User: I have a 63-residue minibinder against an RxLR-like protein from Peronosporaceae. How does it sit?
Target: MPCSKLHVQSYGLFWFLSTVYLVHAAFFDTNLSTDTVFNLIVRRPRVAGGTLTIPIDSSVRLVKCSRGEARYNTIRLRYGISRKCLILRASDTLERDKWLVGIIQAMAALQNIGPYLPISAVD
Starting binder: DDERKELVEKLLKFLKKGSGKSSKYAEKFFKKYKENADKYDTYDLLFLLQEFIEYRFFFKKKQ

Co-folded model of the target and the binder:
């Protein structure tokens, strides 16, 4: 599971080095109400807004970056009902792509595609 | 660059295996992917794969 130090944009202008990782969510709530498999945890410094937890649910979308943003290995993620935006920067292109793949796999796990959550358990 | 292509190919195989029940849609999607693989860089291809997941979500919810 990915875990990296990435820069996170806060206040529209500033980049703060943060620890970012995916955590399996289903272990904490065995109740039937949660429809998520992974949480994205973004541990920003307190001055940058503190720790942000994003459930990778059906609201989550990776947003394709402009050429200028893509040059800086930027990752854009929309989440939540209000369509909030998380903006990250990886240190290199491979790290960015590893994070994109990891988030896409987390989305796929919600759809029961792949080995992490067996499709047969529901269908 | 080879590592990035390998990442996308592994993700593609993962998604293709998991979509066996939707074989008609999967065949159409992967034909579109094949036709565009030479024209797009790895970054663009990742977003094409996200589109596949979005499409399957809508069909699954419709049931």
């Amino acid at each position: 599971m990915p875990c990296s130090k990435l820069h996170v944009q806060s206040y529209g202008l500033f980049w703060f080095l943060s620890t970012v990782y995916l955590v399996h969510a289903a272990f904490f709530d065995t109740n039937l109400s949660t429809d998520t498999v992974f949480n994205l945890i973004v541990r920003r410094p307190r001055v940058a807004g503190g720790t942000l937890t994003i459930p990778i649910d059906s609201s989550v979308r990776l947003v394709k970056c402009s050429r200028g943003e893509a040059r800086y290995n930027t990752i854009r993620l929309r989440y939540g009902i209000s369509r909030k935006c998380l903006i990250l920067r990886a240190s290199d292109t491979l790290e960015r792509d590893k994070w994109l793949v990891g988030i896409i796999q987390a989305m796929a796990a919600l759809q029961n595609i792949g080995p992490y959550l067996p499709i047969s358990a529901v269908d | 660059d080879d590592e990035r292509k390998e990442l996308v190919e592994k993700l593609l195989k993962f998604l293709k295996k998991g979509s066996g029940k939707s074989s008609k849609y999967a065949e159409k999607f992967f034909k579109k992917y094949k036709e565009n693989a030479d024209k797009y860089d790895t970054y663009d291809l990742l977003f094409l794969l996200q589109e596949f997941i979005e499409y399957r979500f809508f069909f699954k919810k419709k049931q």

Expert: It lies on the target through helices 1 and 3. In helix 3, binder Y43, F47, Q50 and I53 run along target residues from K64 and L62 to M107 and A108. In helix 1, binder R4, L7, L11 and F14 cover T93, L94, D97, V101, I104 and the I113–P115 loop. Charge pairs join binder R4 to target D97, D44 to K64, and E54 to R61. Helix 2 makes no listed contact. All structures and outcomes here are computed: each verdict gives a prediction model's opinion of the interface, not a laboratory measurement.

User: Take the starting design as the reference. What does the double mutant I53V, R56I do, both in helix 3?

Expert: It scores above the reference and replaces it. V53 keeps its packing on target M107 and A108 but loses I104, which binder Q50 now touches. At 56, a charged arginine packed on target I113; isoleucine packs there too. A greasy side chain probably suits that greasy neighbor better, though the two mutations aren't separated.

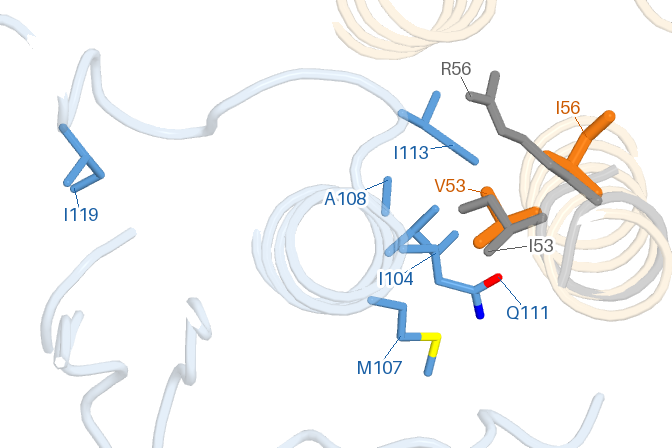
I53V and R56I near target residues I104, M107, A108 and I113, with the old side chains in gray, the new ones in orange and the target's in blue. Only one of the repeated predictions is pictured each time, with dashes for its possible hydrogen bonds; the text counts only contacts that most of the models share.

User: On that new reference, what about R4D in helix 1 with F47D in helix 3?

Expert: This mutant is far less likely to bind, by the model, so the reference stays. R4 packs on target T93 and L94 and pairs with D97, despite sitting near the like-charged R96. F47 packs on L62, V63 and K64. With both as aspartate, the model finds no placement it trusts, so there are no new contacts to read. A likely reason is that D4 would face D97 with like charge, while D47 puts a charge where an aromatic ring was.

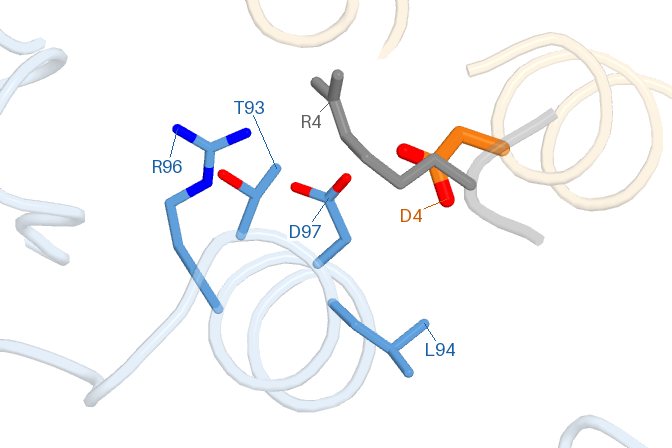
R4D beside target residues T93, L94, R96 and D97.

User: Now E3Q in helix 1 and E54F in helix 3?

Expert: The prediction calls it level with the reference, which is kept. Q3 still packs on target L94, as E3 does. E54 only grazes R61 in this reference, and F54 packs against it. Dropping two negative charges seems to cost little here, and the added ring contact brings no visible gain.

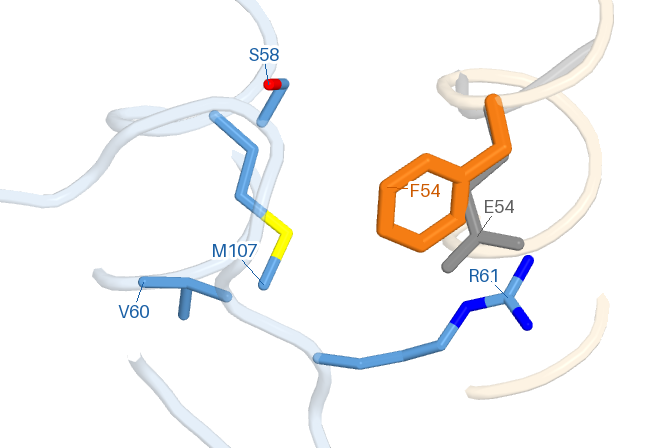
E54F near target residues S58, V60, R61 and M107.

User: What if L7F in helix 1 is paired with L46Q in helix 3?

Expert: The pair falls far behind in the prediction, and the reference is unchanged. L7 lies over target D97 and K98, and L46 over D97 and L100. The mutant gets no reliable pose, so its contacts are unknown. Q46 swaps a greasy side chain for a polar one beside L100, which may hurt; F7 is bulkier than leucine. Neither can be blamed alone.

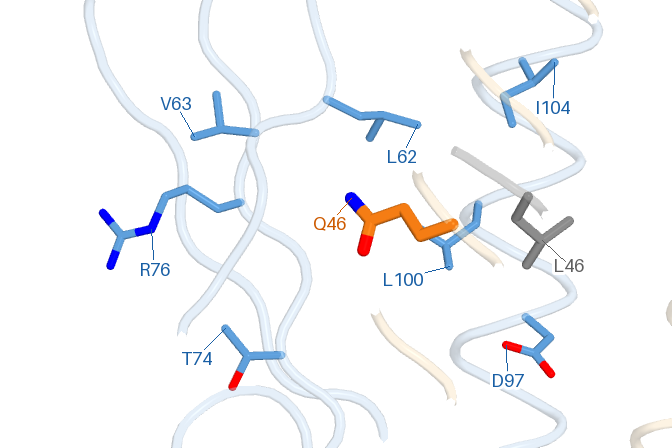
L46Q among target residues including D97, L100 and I104.

User: And Y43Q with V53E, both in helix 3?

Expert: It is expected to be a much weaker binder, so the reference holds. Y43 packs on target K64, R96 and L100, and its side chain hydrogen-bonds to the backbone of C65. V53 packs on M107 and A108. The mutant again lacks a dependable pose. Losing an aromatic ring at 43 and placing a charge against M107 and A108 at 53 are both plausible causes.

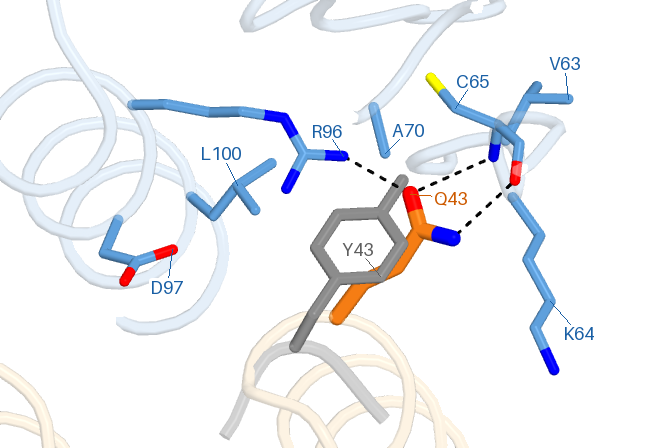
Y43Q near target residues K64, C65, R96 and L100.

User: Then L7T in helix 1 and E54D in helix 3?

Expert: Far below the reference, which therefore stands. T7 gives up target D97 and K98 and packs on V101 instead. D54 packs on R61 and forms a salt bridge, a contact E54 barely makes here, and binder L46 picks up I104. Since position 54 looks no worse on paper, the smaller, more polar threonine is the likelier weak point, but the pair doesn't prove it.

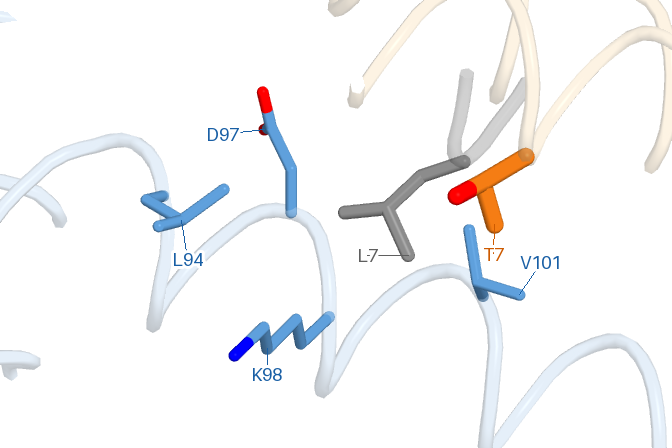
L7T near target residues L94, D97, K98 and V101.

User: How does the triple mutant F14L, F47Y, I56V fare?

Expert: It comes out behind, and the reference carries on. Y47 keeps all of F47's packing on target L62, V63 and K64 and adds a hydrogen bond to V63's backbone. V56 still packs on I113. L14 keeps Q105 but trades G114 for V122. Binder L7, Y43 and L46 also gain contacts, with I119, A70 and I104. The contacts don't explain the drop.

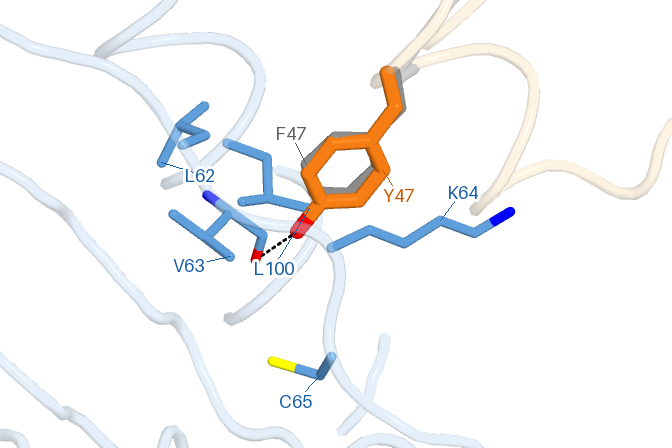
F47Y near target residues L62, V63, K64, C65 and L100.

User: What about G18A at helix 1, K21P in the loop and T42S in helix 3?

Expert: This one is more likely to bind, by the model, and becomes the reference. A18 now packs on target I113, where G18 only brushed N112, I113 and G114. Position 21 has no steady target contact before or after, and S42 touches D97 as lightly as T42 did. Binder F57 also gains L110. The methyl group at 18 may help by meeting I113, but the three mutations came together.

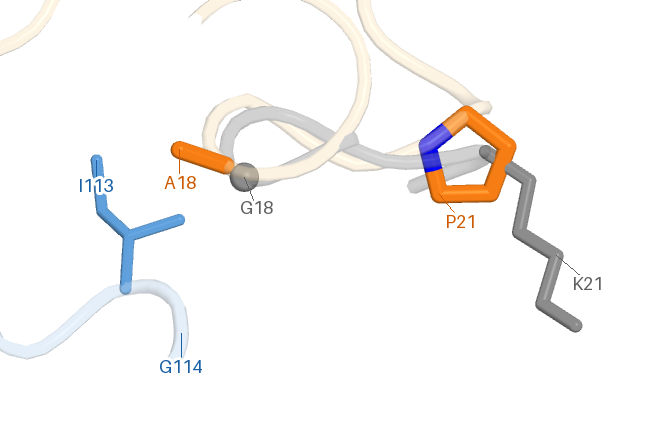
G18A and K21P near target residues I113 and G114.

User: Against this reference, L46P and F57W, both in helix 3?

Expert: The model puts the mutant far below, so nothing is carried forward. P46 keeps target L100 but loses D97. W57 trades L110 for S58 while holding Q111. In helix 1, binder R4 stops packing on T93 but hydrogen-bonds to it, and L7 loses both L94 and D97. Proline commonly disturbs helices, which could account for much of this, though W57 may contribute.

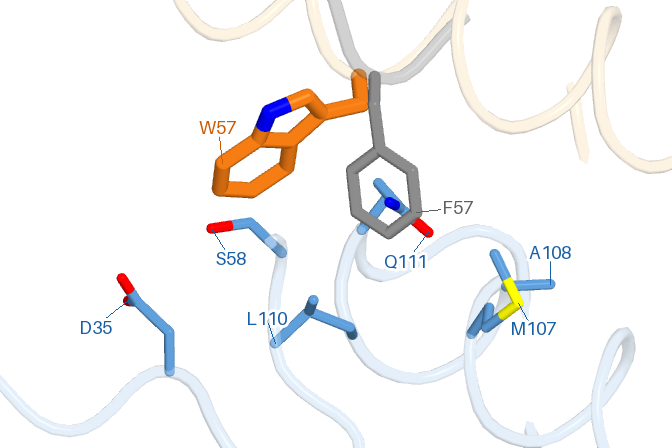
F57W near target residues S58, M107, L110 and Q111.

User: What happens with L7W and F14M in helix 1, plus F47I in helix 3?

Expert: A much weaker binder is expected, and the reference remains. W7 keeps target L94, D97 and K98 and adds I119. M14 moves from Q105 to G114. I47 holds only L62, losing V63 and K64, while binder E3 loses L94. New polar contacts appear too: binder D41 and S42 both reach R96. The shrunken contact at 47 fits the loss of an aromatic ring, but it can't be singled out.

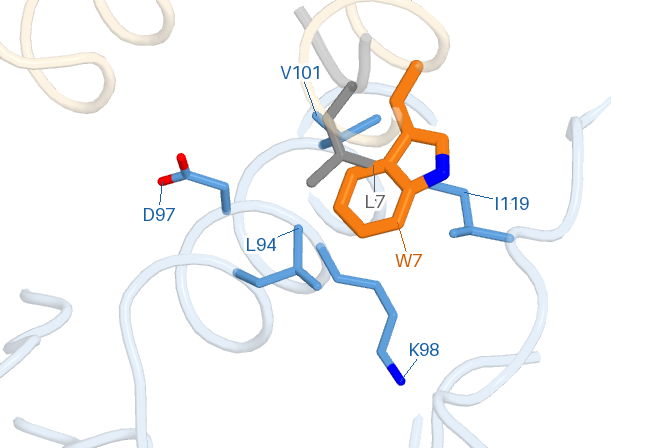
L7W near target residues L94, D97, K98, V101 and I119.

User: Try R4S in helix 1 with K28E in helix 2?

Expert: No real difference in the prediction; the reference is kept. S4 drops R4's packing on target T93 and L94 and its salt bridge, leaving a hydrogen bond to D97. It also removes the like charge near R96, which may offset part of the loss. Position 28 has no steady target contact either way.

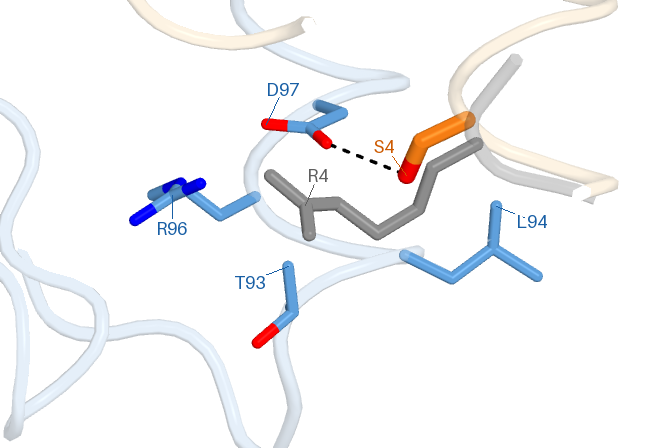
R4S beside target residues T93, L94, R96 and D97.

User: And R4Y with L7I in helix 1, plus F57V in helix 3?

Expert: It scores below the reference, which stays, and the whole pose shifts. Y4 packs on target D97 but loses T93, L94 and the salt bridge. I7 leaves L94, D97 and K98 for L117 and I119. V57 keeps Q111 but not L110. Binder L11 loses V101 and I104, while E3 swaps L94 for contacts with S120. With so much moving, no single mutation explains the result.

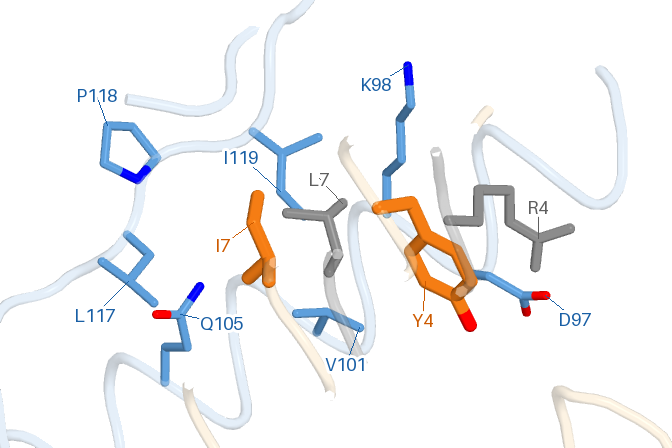
R4Y and L7I near target residues D97, K98, L117 and I119, with the old binder laid onto the new pose.

User: Next, E54I and F57N in helix 3?

Expert: The mutant comes out ahead and is the new reference. I54 still packs on target R61 but gives up the salt bridge there. N57 loses L110, keeps Q111, and its side chain gains a hydrogen bond to the backbone of M107. That polar contact may help make up for the lost ring and charge pair, but the two effects aren't separated.

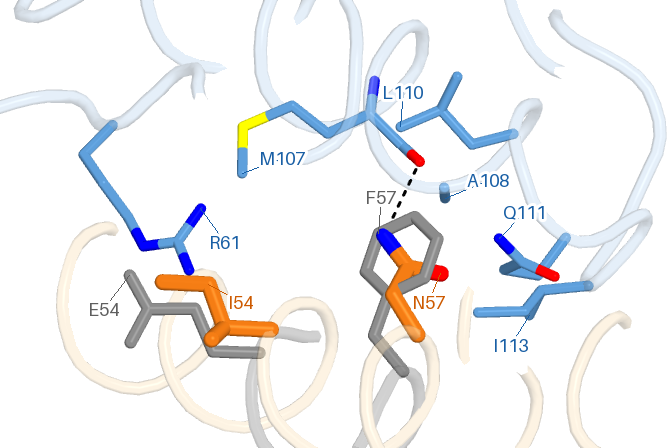
E54I and F57N near target residues R61, M107, L110 and Q111.

User: On this reference, R4S in helix 1 with F47M and L49A in helix 3?

Expert: It is expected to be a weaker binder, so the reference holds. S4 keeps only a hydrogen bond to target D97. M47 still packs on L62 and K64 but loses V63. Binder S42 gains a hydrogen bond to D97, and L46 gains I104. L49 has no steady target contact, and neither does A49, so any effect there would have to be indirect.

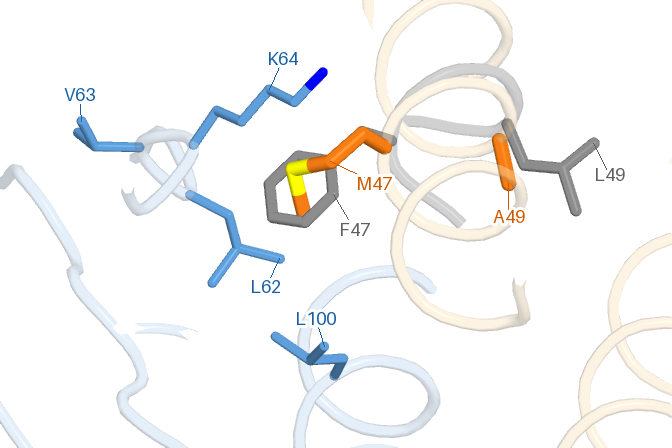
F47M and L49A near target residues L62, V63, K64 and L100.

User: What about A37K in helix 2 with Q50N in helix 3?

Expert: About even with the reference, which doesn't change. N50 still packs on target L62 and I104, but loses M107 and the hydrogen bond to L62's backbone, perhaps because its side chain is shorter. Binder F47 gains L100, while N57 stops packing on Q111. Position 37 meets no target residue before or after.

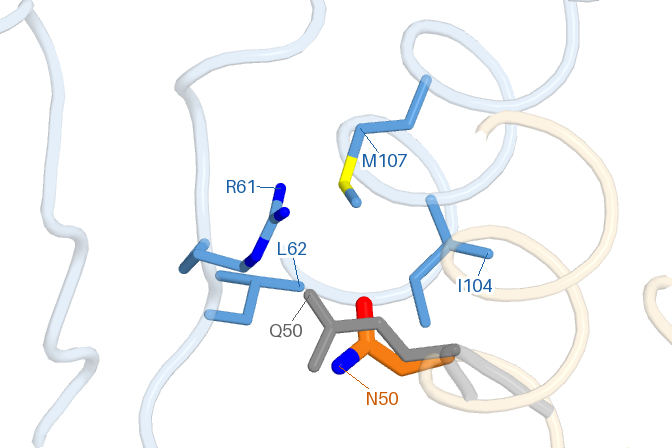
Q50N near target residues R61, L62, I104 and M107.

User: And R4S with F47M, leaving L49 alone?

Expert: Indistinguishable from the reference in the prediction, so the reference stays. S4 hydrogen-bonds to and packs on target D97, and M47 again holds L62 and K64 without V63. The earlier mutant with the same two mutations plus L49A scored lower, which points to L49A as the costly part. Leucine 49 may support the binder's own packing, though the target contacts can't show that.

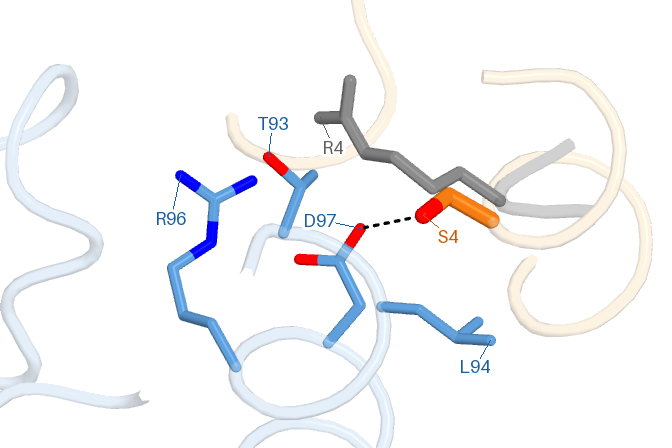
R4S beside target residues T93, L94, R96 and D97.

User: Which design is best overall?

Expert: The current reference, carrying I53V, R56I, G18A, K21P, T42S, E54I and F57N. It is predicted to be a far stronger binder than the start, with a confident interface, though whether it truly binds is unknown.
Best design: DDERKELVEKLLKFLKKASGPSSKYAEKFFKKYKENADKYDSYDLLFLLQEFVIYINFFKKKQ

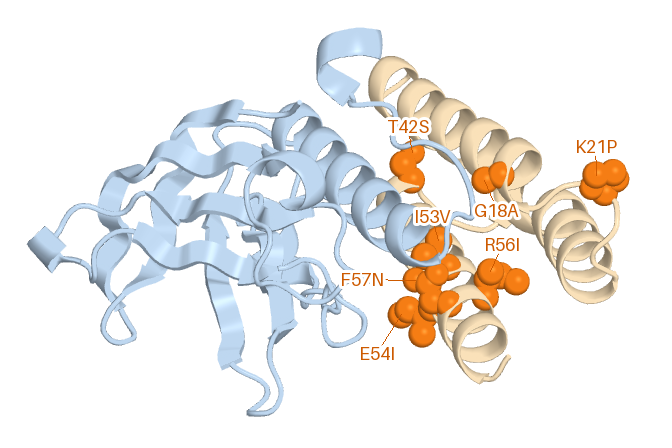
The whole complex, target in pale blue and binder in pale orange, with the side chains that differ from the start as orange spheres.

User: So what does this target want from a binder?

Expert: The predictions favor a greasy core with polar contacts at its edges. In helix 3, keep Y43 over target K64, R96 and L100, L46 over D97 and L100, and a small greasy residue at 53 against M107 and A108. Polar or charged swaps there appear only in mutants that fall far behind, always in company. Position 47 wants a large, greasy side chain over L62 and K64: phenylalanine serves, methionine is tolerated alongside R4S, and aspartate is best avoided.

In helix 1, leucine at 7 is the safest choice near L94, D97 and K98; every replacement tried loses, though never alone. Phenylalanine at 14 is likewise safer than leucine or methionine. Position 4 is forgiving: arginine or serine can meet D97, but aspartate risks repulsion.

Around the edge, isoleucine at 56 and alanine at 18 suit I113, and asparagine at 57 can reach M107's backbone. Position 54 accepts a greasy residue beside R61, so a salt bridge isn't essential there. Avoid proline within helix 3, and don't trim L49 just because it misses the target.